The target is a type II toxin-antitoxin system RelE family toxin from Cyanophyceae.

Target sequence: MTYTLQIPKTVQKQLQKISEPFHGQIIENLQQLKNDPRFGNAIKLKGSEGYRLRVGNYRILYDINDTEETITLRRIAHRREVYRSP

Starting nanobody, numbered sequentially along the chain: DVQLQASGGGSVQAGGSLRLSCVASQNALSDFFWGWYRQVPGSQRERVALIFDTVFFFAGSVEGRFTISRDNAKNSIYLQMNNLKPEDSAVYYCRAIVGTQYWGQGTQVTVSS

The two are predicted to dock like this:
């Protein structure tokens, strides 16, 4: 079962600012997320909605909608910056 | 392993068009994460256009002028480049990400004034 991945334009811009090799690694993990939205490195957040996926020093924040079988990315940022203002 | 072959480069006058092709050696490749990149000697490789799932990305400098498409039956992706400018001159590379990352050999695009 494969989920549909939705990446808003603001998140697309965040992803495109990330240099190699991390950009490619993040894309690999997004492909796996479509196959299993809760795979090994994903953590359900406490105190807020959504999930966090770790990719090296980067964090991917996202929501899962199991009824629609969709994953919506909210943020991709370096771990030092993931909770700072844009 | 997967081998990617990029082709379709050449010389063209400013304002012209070119269509690049990238073909993969295996039919079982996921074409979910494909991209075109370009590089001018002495610079880092620049992302030009990506396609993954229902999402397309274009570099700001090419948005509105370039389109990316895929043909899963031929294991191919294409980059249609319209209204070419001298600053688009570069070696263009295709990339696929299928569990791991694969790069094609480049194809030269030269746009003259």
């Amino acid at each position: 079962m494969t989920y549909t991945l939705q990446i808003p334009k603001t998140v697309q811009k965040q992803l495109q600012k990330i240099s190699e090799p991390f950009h490619g690694q993040i894309i690999e993990n997004l492909q796996q997320l479509k196959n299993d939205p809760r795979f090994g490195n994903a953590i359900k957040l406490k105190g807020s909605e959504g999930y966090r996926l770790r990719v090296g020093n980067y964090r991917i924040l996202y929501d899962i909608n199991d009824t629609e079988e969709t994953i919506t990315l909210r943020r991709i940022a370096h771990r030092r910056e993931v909770y700072r203002s844009p | 392993d997967v081998q990617l072959q990029a082709s379709g480069g050449g010389s063209v006058q400013a304002g012209g068009s070119l269509r690049l092709s990238c073909v993969a050696s295996q039919n079982a490749l996921s074409d979910f994460f494909w991209g075109w990149y370009r590089q001018v000697p002495g610079s880092q490789r620049e992302r030009v256009a990506l396609i993954f799932d229902t999402v397309f990305f274009f570099a700001g400098s090419v948005e509105g002028r370039f389109t990316i498409s895929r043909d899963n039956a031929k294991n191919s992706i294409y980059l249609q480049m319209n209204n070419l400018k001298p600053e688009d001159s570069a070696v263009y590379y295709c990339r696929a990400i299928v569990g791991t990352q694969y790069w094609g050999q480049g194809t030269q695009v030269t746009v003259s004034s």

All structures and binding changes described here are a computational model's predictions, not experimental observations.

## Candidate 1: F52L

The first edit was F52L, in the nanobody's CDR2, where the phenylalanine rested against the target's I7.

This candidate ranked far higher than the start and became the working design. L52 reached both I7 and I27 on the target, and the binder's F32 gained contacts with target L5, I27 and L30. The smaller, more flexible leucine probably let the loops settle into this hydrophobic patch.

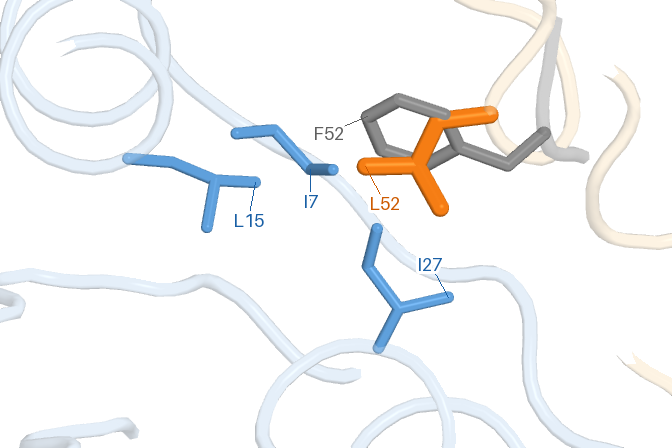
F52L near target I7, L15 and I27, with the old side chain in gray, the new one in orange and target residues in blue. Dashes in these pictures mark polar contacts in a single prediction; only those that persist from model to model count as bonds in the text.

## Candidate 2: F33I

In CDR1, F33I replaced a ring that lay against the target's I27.

The candidate ranked far lower, and the model could no longer place the binder with confidence. Isoleucine is also hydrophobic, so the ring's size or flat shape may have been what mattered.

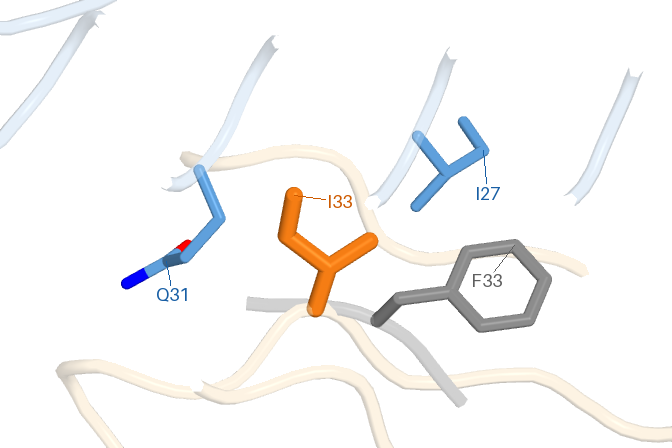
F33I beside target I27 and Q31.

## Candidate 3: T100G

T100G removed a CDR3 side chain that only grazed the target's E28.

The ranking was essentially unchanged, and the edit was not kept. Glycine still brushed E28, while the binder's F33 picked up target H23. The threonine seemed to contribute little.

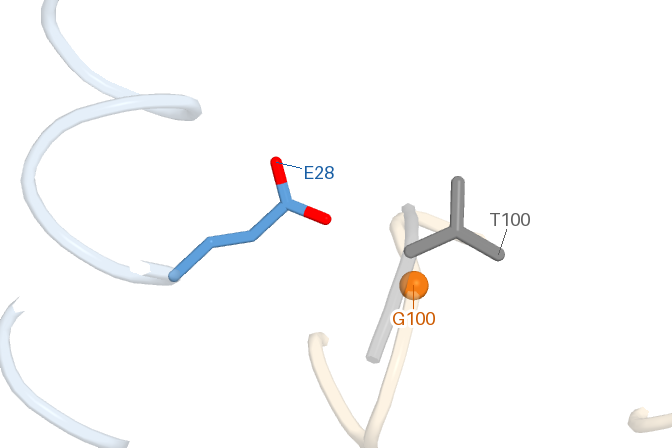
T100G next to target E28.

## Candidate 4: S30A, L50P and F57Y

This candidate combined S30A in CDR1 with L50P and F57Y in CDR2. S30 had skimmed the target's Q31, L50 had skimmed Q16 and H23, and F57 had leaned on Q12 and Q16.

It ranked lower, even though Y57 added a contact with target L15 and a hydrogen bond to H23. A30 made no lasting contact, and P50 only brushed Q16. Proline may have strained the backbone, but the edits cannot be judged separately.

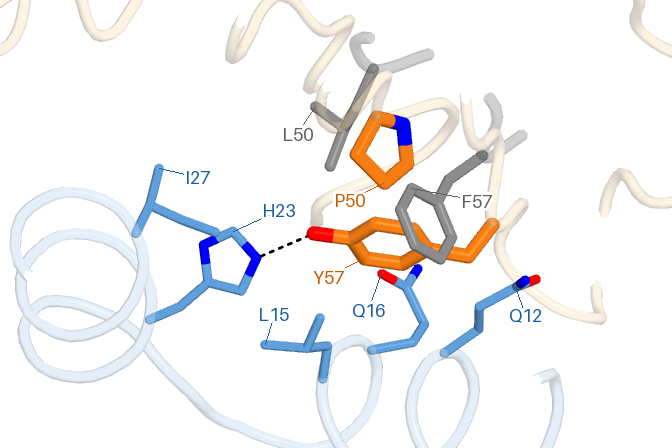
F57Y and L50P with target Q12, L15, Q16 and H23.

## Candidate 5: D31N and F33I

Both edits fell in CDR1: D31N at a residue with no consistent target contact, and F33I at the ring against target I27.

The pair ranked far lower, with no reliable binding pose. F33I had done the same alone, so losing the ring was probably enough to explain it.

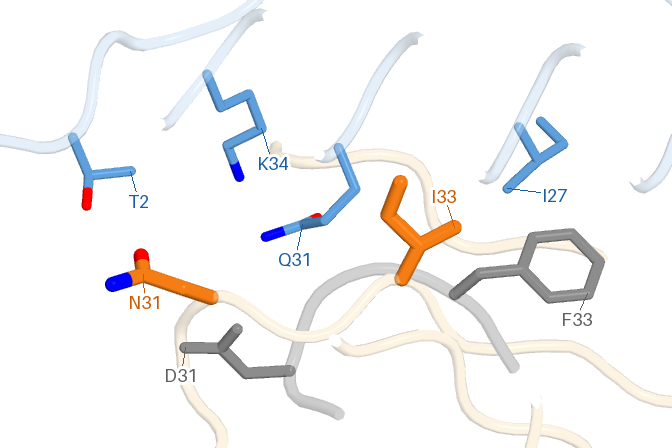
F33I and D31N near target T2, I27, Q31 and K34.

## Candidate 6: V55T

V55T exchanged a methyl group for a hydroxyl on a CDR2 residue touching the target's Q12.

The result ranked lower. T55 kept the Q12 contact, while the binder's Q101, over in CDR3, lost touch with target G24. These contacts offer no clear explanation for the drop.

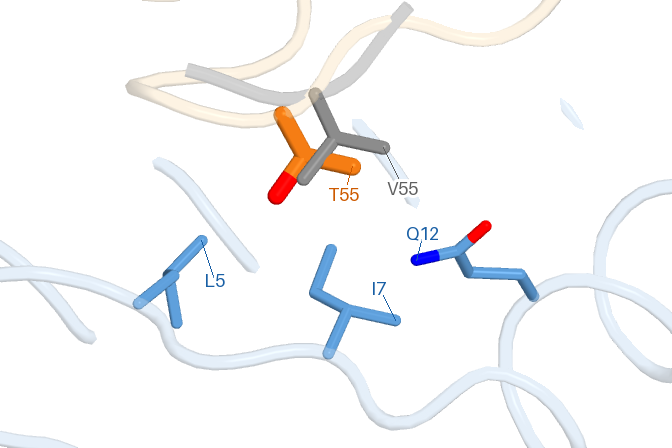
V55T with target L5, I7 and Q12.

## Candidate 7: F32I, F57M and I97F

Each CDR received an edit: F32I, F57M and I97F. On the target, F32 had covered L5, I27, L30, Q31 and K34; F57 had met Q12 and Q16; and I97 had sat against I27 and E28.

Together they ranked higher, and all were carried into the working design. I32 only grazed Q31, but the binder's F33 now spread over the patch F32 had covered. M57 kept its predecessor's partners. F97 extended to target G24, and its backbone hydrogen-bonded to Q31. The gain may have come from the rings at 33 and 97 sharing the target helix, though no single edit can take the credit.

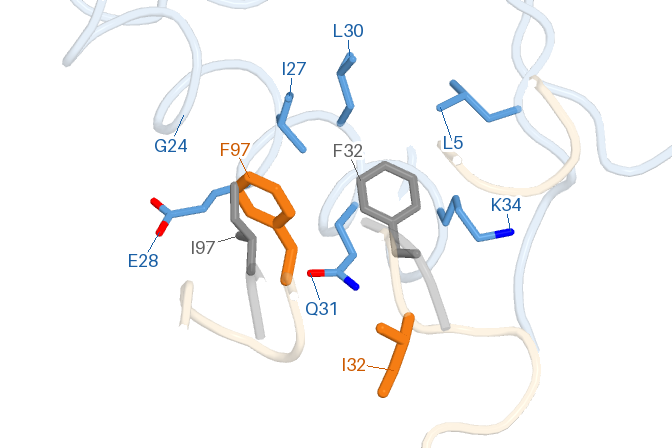
I97F and F32I along target G24, I27, E28, L30 and Q31.

## Candidate 8: F33H and F97N

F33H and F97N put polar side chains in place of both rings. F33 had spanned target L5, I27, L30, Q31 and K34, while F97 had lain along G24, I27 and E28 and bonded to Q31 through its backbone.

This candidate ranked far lower. H33 retained only I27, N97 made just glancing contacts, and the binder's framework residue Y37 lost its hold on target H23. Polar groups likely made poor cover for the largely nonpolar surface around I27.

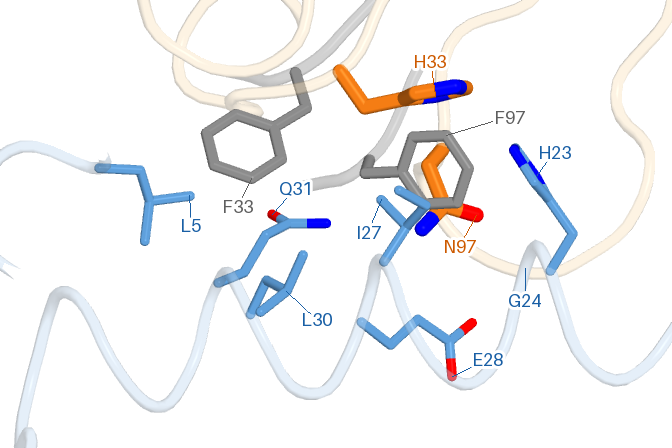
F33H and F97N facing target L5, G24, I27, L30 and Q31.

## Candidate 9: V55T and F58Y

V55T and F58Y each introduced a hydroxyl into CDR2. V55 now touched the target's I7 and Q12, and the backbone of F58 hydrogen-bonded to Q16.

The combination ranked higher and became the working design. Both positions kept their contacts. Elsewhere, the binder's D31 came against target K34, and the backbone of its V98 bonded to Q31. Since V55T alone had ranked lower in an earlier design, either F58Y or the changed surroundings may have made the difference. The local contacts do not say which.

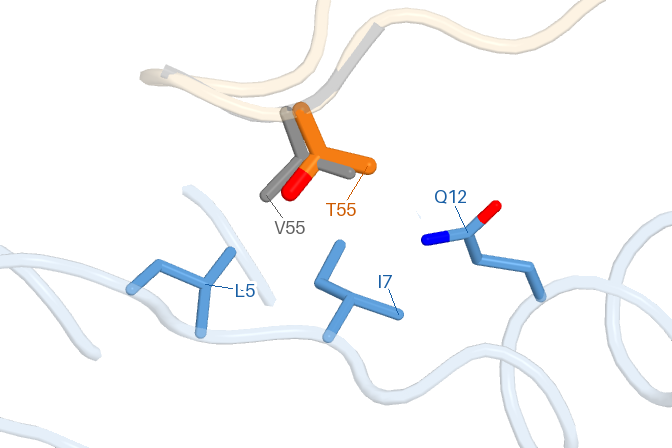
V55T beside target L5, I7 and Q12.

## Candidate 10: D53L and R95K

The edits were D53L in CDR2 and R95K in CDR3. D53 had touched target L5 and K34, hydrogen-bonding to the backbone of the former and forming a salt bridge with the latter. R95 had formed a salt bridge with target E20.

The ranking fell far lower. L53 still touched K34 but could supply neither polar bond, and K95 hardly reached E20, which paired with the binder's R47 instead. Lysine keeps the positive charge but lacks arginine's reach and forked tip. Either loss, or both, could account for the fall.

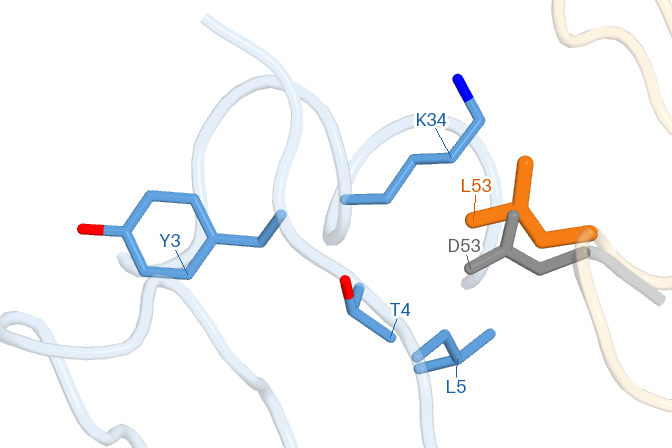
D53L near target Y3, T4, L5 and K34.

## Candidate 11: W34M

W34M changed a CDR1 tryptophan that had no persistent contact with the target.

It ranked lower. M34 made no lasting contact either, but the interface shifted: among other changes, the binder's Y37 lost target H23 and its D31 lost K34. The tryptophan may have been supporting the loops from within the nanobody.

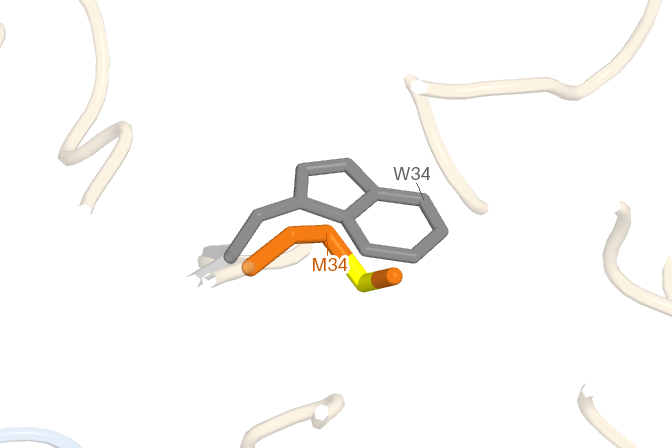
W34M, with no target residue close enough to be drawn.

## Candidate 12: F33I

F33I was applied to the current working design, in which the ring covered target L5, I27, L30, Q31 and K34.

The candidate ranked far lower. I33 reached only I27 and Q31, while the binder's L52 lost target I27 and its D53 no longer nestled against L5. The ring apparently both filled the patch and helped seat CDR2 beside it.

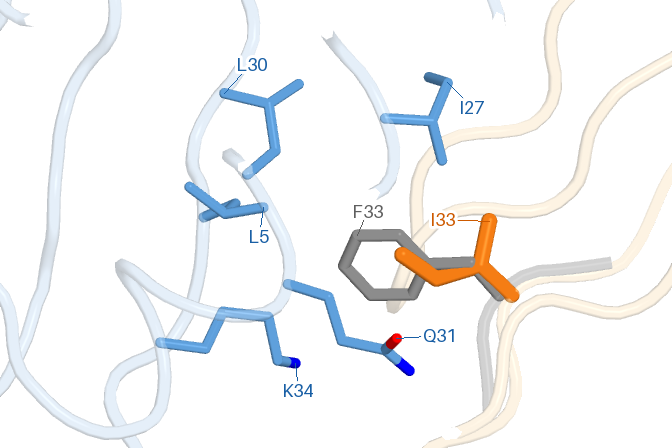
F33I among target L5, I27, L30, Q31 and K34.

## Candidate 13: L29I, D31N and F33I

L29I, D31N and F33I all altered CDR1. L29 had no regular target contact. D31 touched target K34 and hydrogen-bonded to T2 and, through its backbone, Q31. F33 covered the patch around L5, I27 and L30.

This set ranked lower. I33 again met only I27 and Q31, and I29 stayed out of the interface. N31 traded the T2 bond for hydrogen bonds to target K34 and N35. The drop was smaller than with F33I alone, so the accompanying edits may have partly compensated.

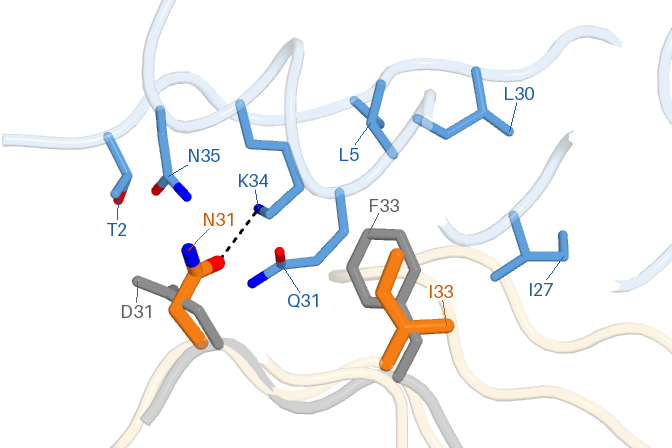
F33I and D31N with target T2, I27, Q31, K34 and N35.

## Candidate 14: D31N, T100G and Q101S

Here D31N came with T100G and Q101S in CDR3. D31 had engaged target T2, Q31 and K34. T100 now hydrogen-bonded to target E28, and Q101 lay against that same glutamate, bonding through both side chain and backbone.

The candidate ranked about level, and the working design stayed as it was. N31 and S101 kept only their backbone bonds, to Q31 and E28 respectively, and G100 merely skimmed E28. The lost side-chain bonds were probably worth little, as often happens where water can stand in for them.

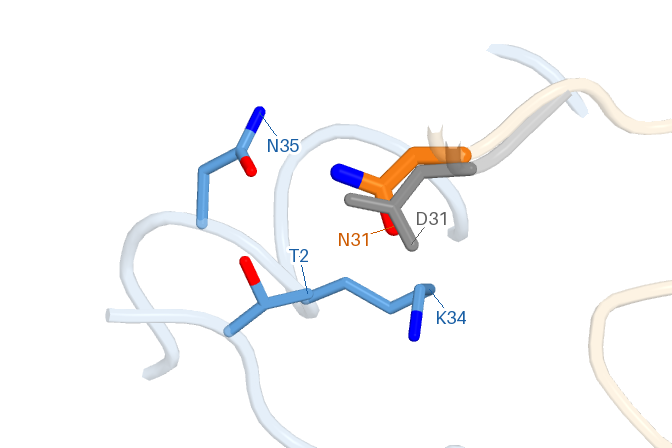
D31N near target T2, K34 and N35.

## Candidate 15: T100G

On its own, T100G removed the threonine that hydrogen-bonded to the target's E28.

The ranking hardly moved, and the edit was set aside. G100 only brushed E28, and backbone bonds from the binder's V98 and G99 to target Q31, and from its Q101 to E28, disappeared. The tip of CDR3 seemed able to rearrange at little cost.

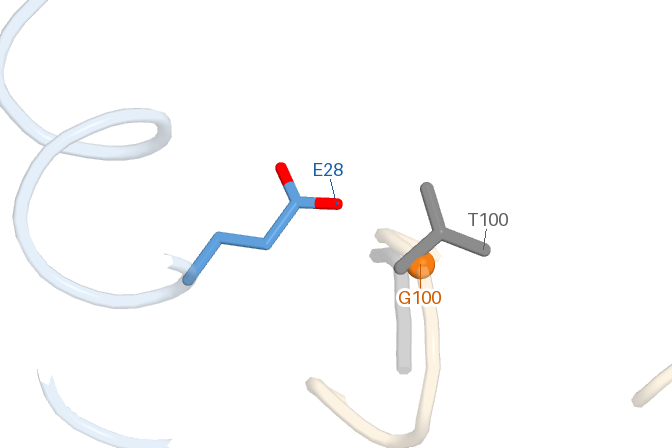
T100G alongside target E28.

## Candidate 16: F97K

F97K put a lysine in place of the CDR3 ring that lay over target G24, I27 and E28 and whose backbone bonded to Q31.

The design ranked lower. Although E28 offered an opposite charge, K97 formed no stable contact with the target. CDR1 shifted too, with the binder's I32 moving onto target L30, Q31 and K34 and its F33 losing L5. Position 97 appeared to need hydrophobic bulk more than a complementary charge.

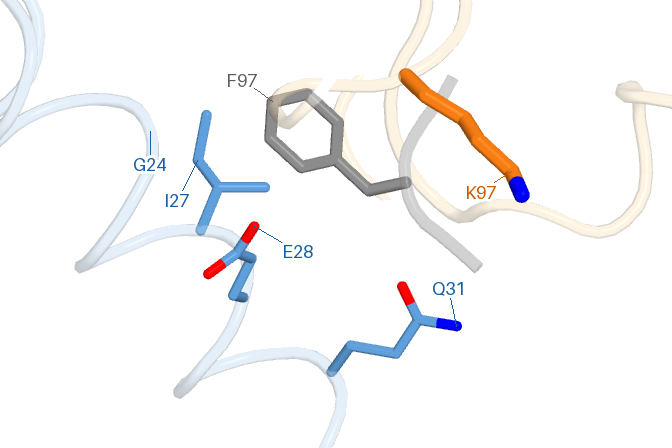
F97K facing target G24, I27, E28 and Q31.

## Candidate 17: T100G and Q101S

T100G and Q101S trimmed the CDR3 side chains that hydrogen-bonded to the target's E28.

The pair ranked about the same as the working design and was not adopted. S101 preserved the backbone bond to E28, while G100 made only slight contact. Candidate 14 had fared similarly with D31N added, suggesting that edit was close to neutral too.

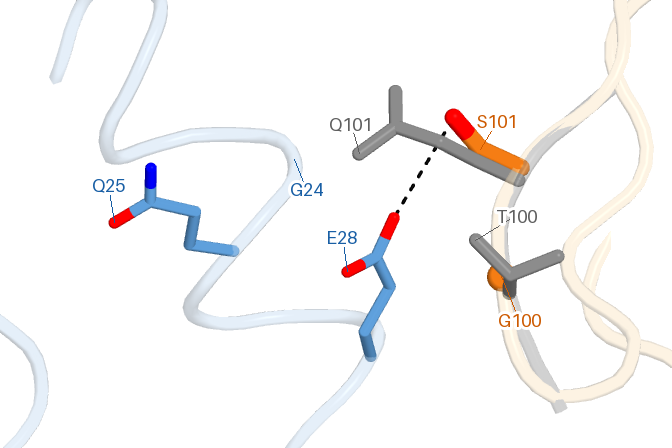
Q101S and T100G near target G24, Q25 and E28.

## What the predictions favor

The best design was candidate 9, carrying F32I, F52L, V55T, F57M, F58Y and I97F. It ranked far higher than the start, and its interface was predicted with confidence.

Final sequence: DVQLQASGGGSVQAGGSLRLSCVASQNALSDIFWGWYRQVPGSQRERVALILDTTFMYAGSVEGRFTISRDNAKNSIYLQMNNLKPEDSAVYYCRAFVGTQYWGQGTQVTVSS

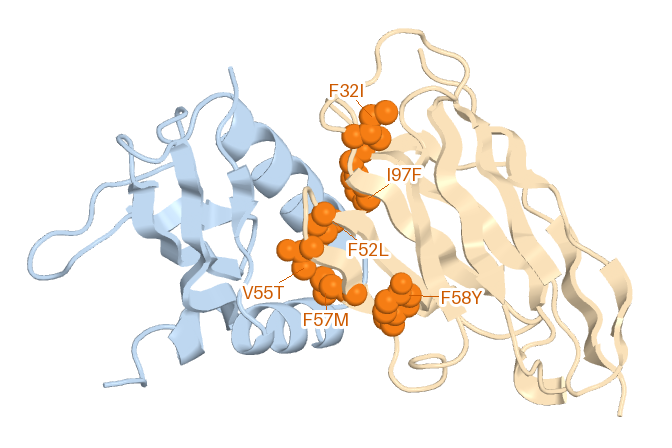
The final complex, with the target in pale blue, the binder in pale orange and side chains that differ from the start as orange spheres.

Above all, the predictions favor close hydrophobic cover of the target's L5, I7, I27 and L30. On the binder, that means phenylalanine at 33, leucine rather than phenylalanine at 52, and a large nonpolar side chain such as phenylalanine at 97, lying along target G24, I27 and E28.

Around that core, they favor keeping the binder's D53, paired with target K34 and the L5 backbone, and its R95, paired with E20, although these were only tested together. The binder's W34 is worth keeping despite its lack of target contact. Its Y37, R47, T55, M57 and Y58 line the target's Q12, Q16 and H23, but their individual contributions remain unresolved.

Binder positions 31, 100 and 101 tolerated the edits tried, so their side-chain hydrogen bonds appear to add little predicted affinity. The changes to avoid are replacing the ring at 33, putting polar or charged side chains at 97, and giving up the salt bridges at 53 and 95 together.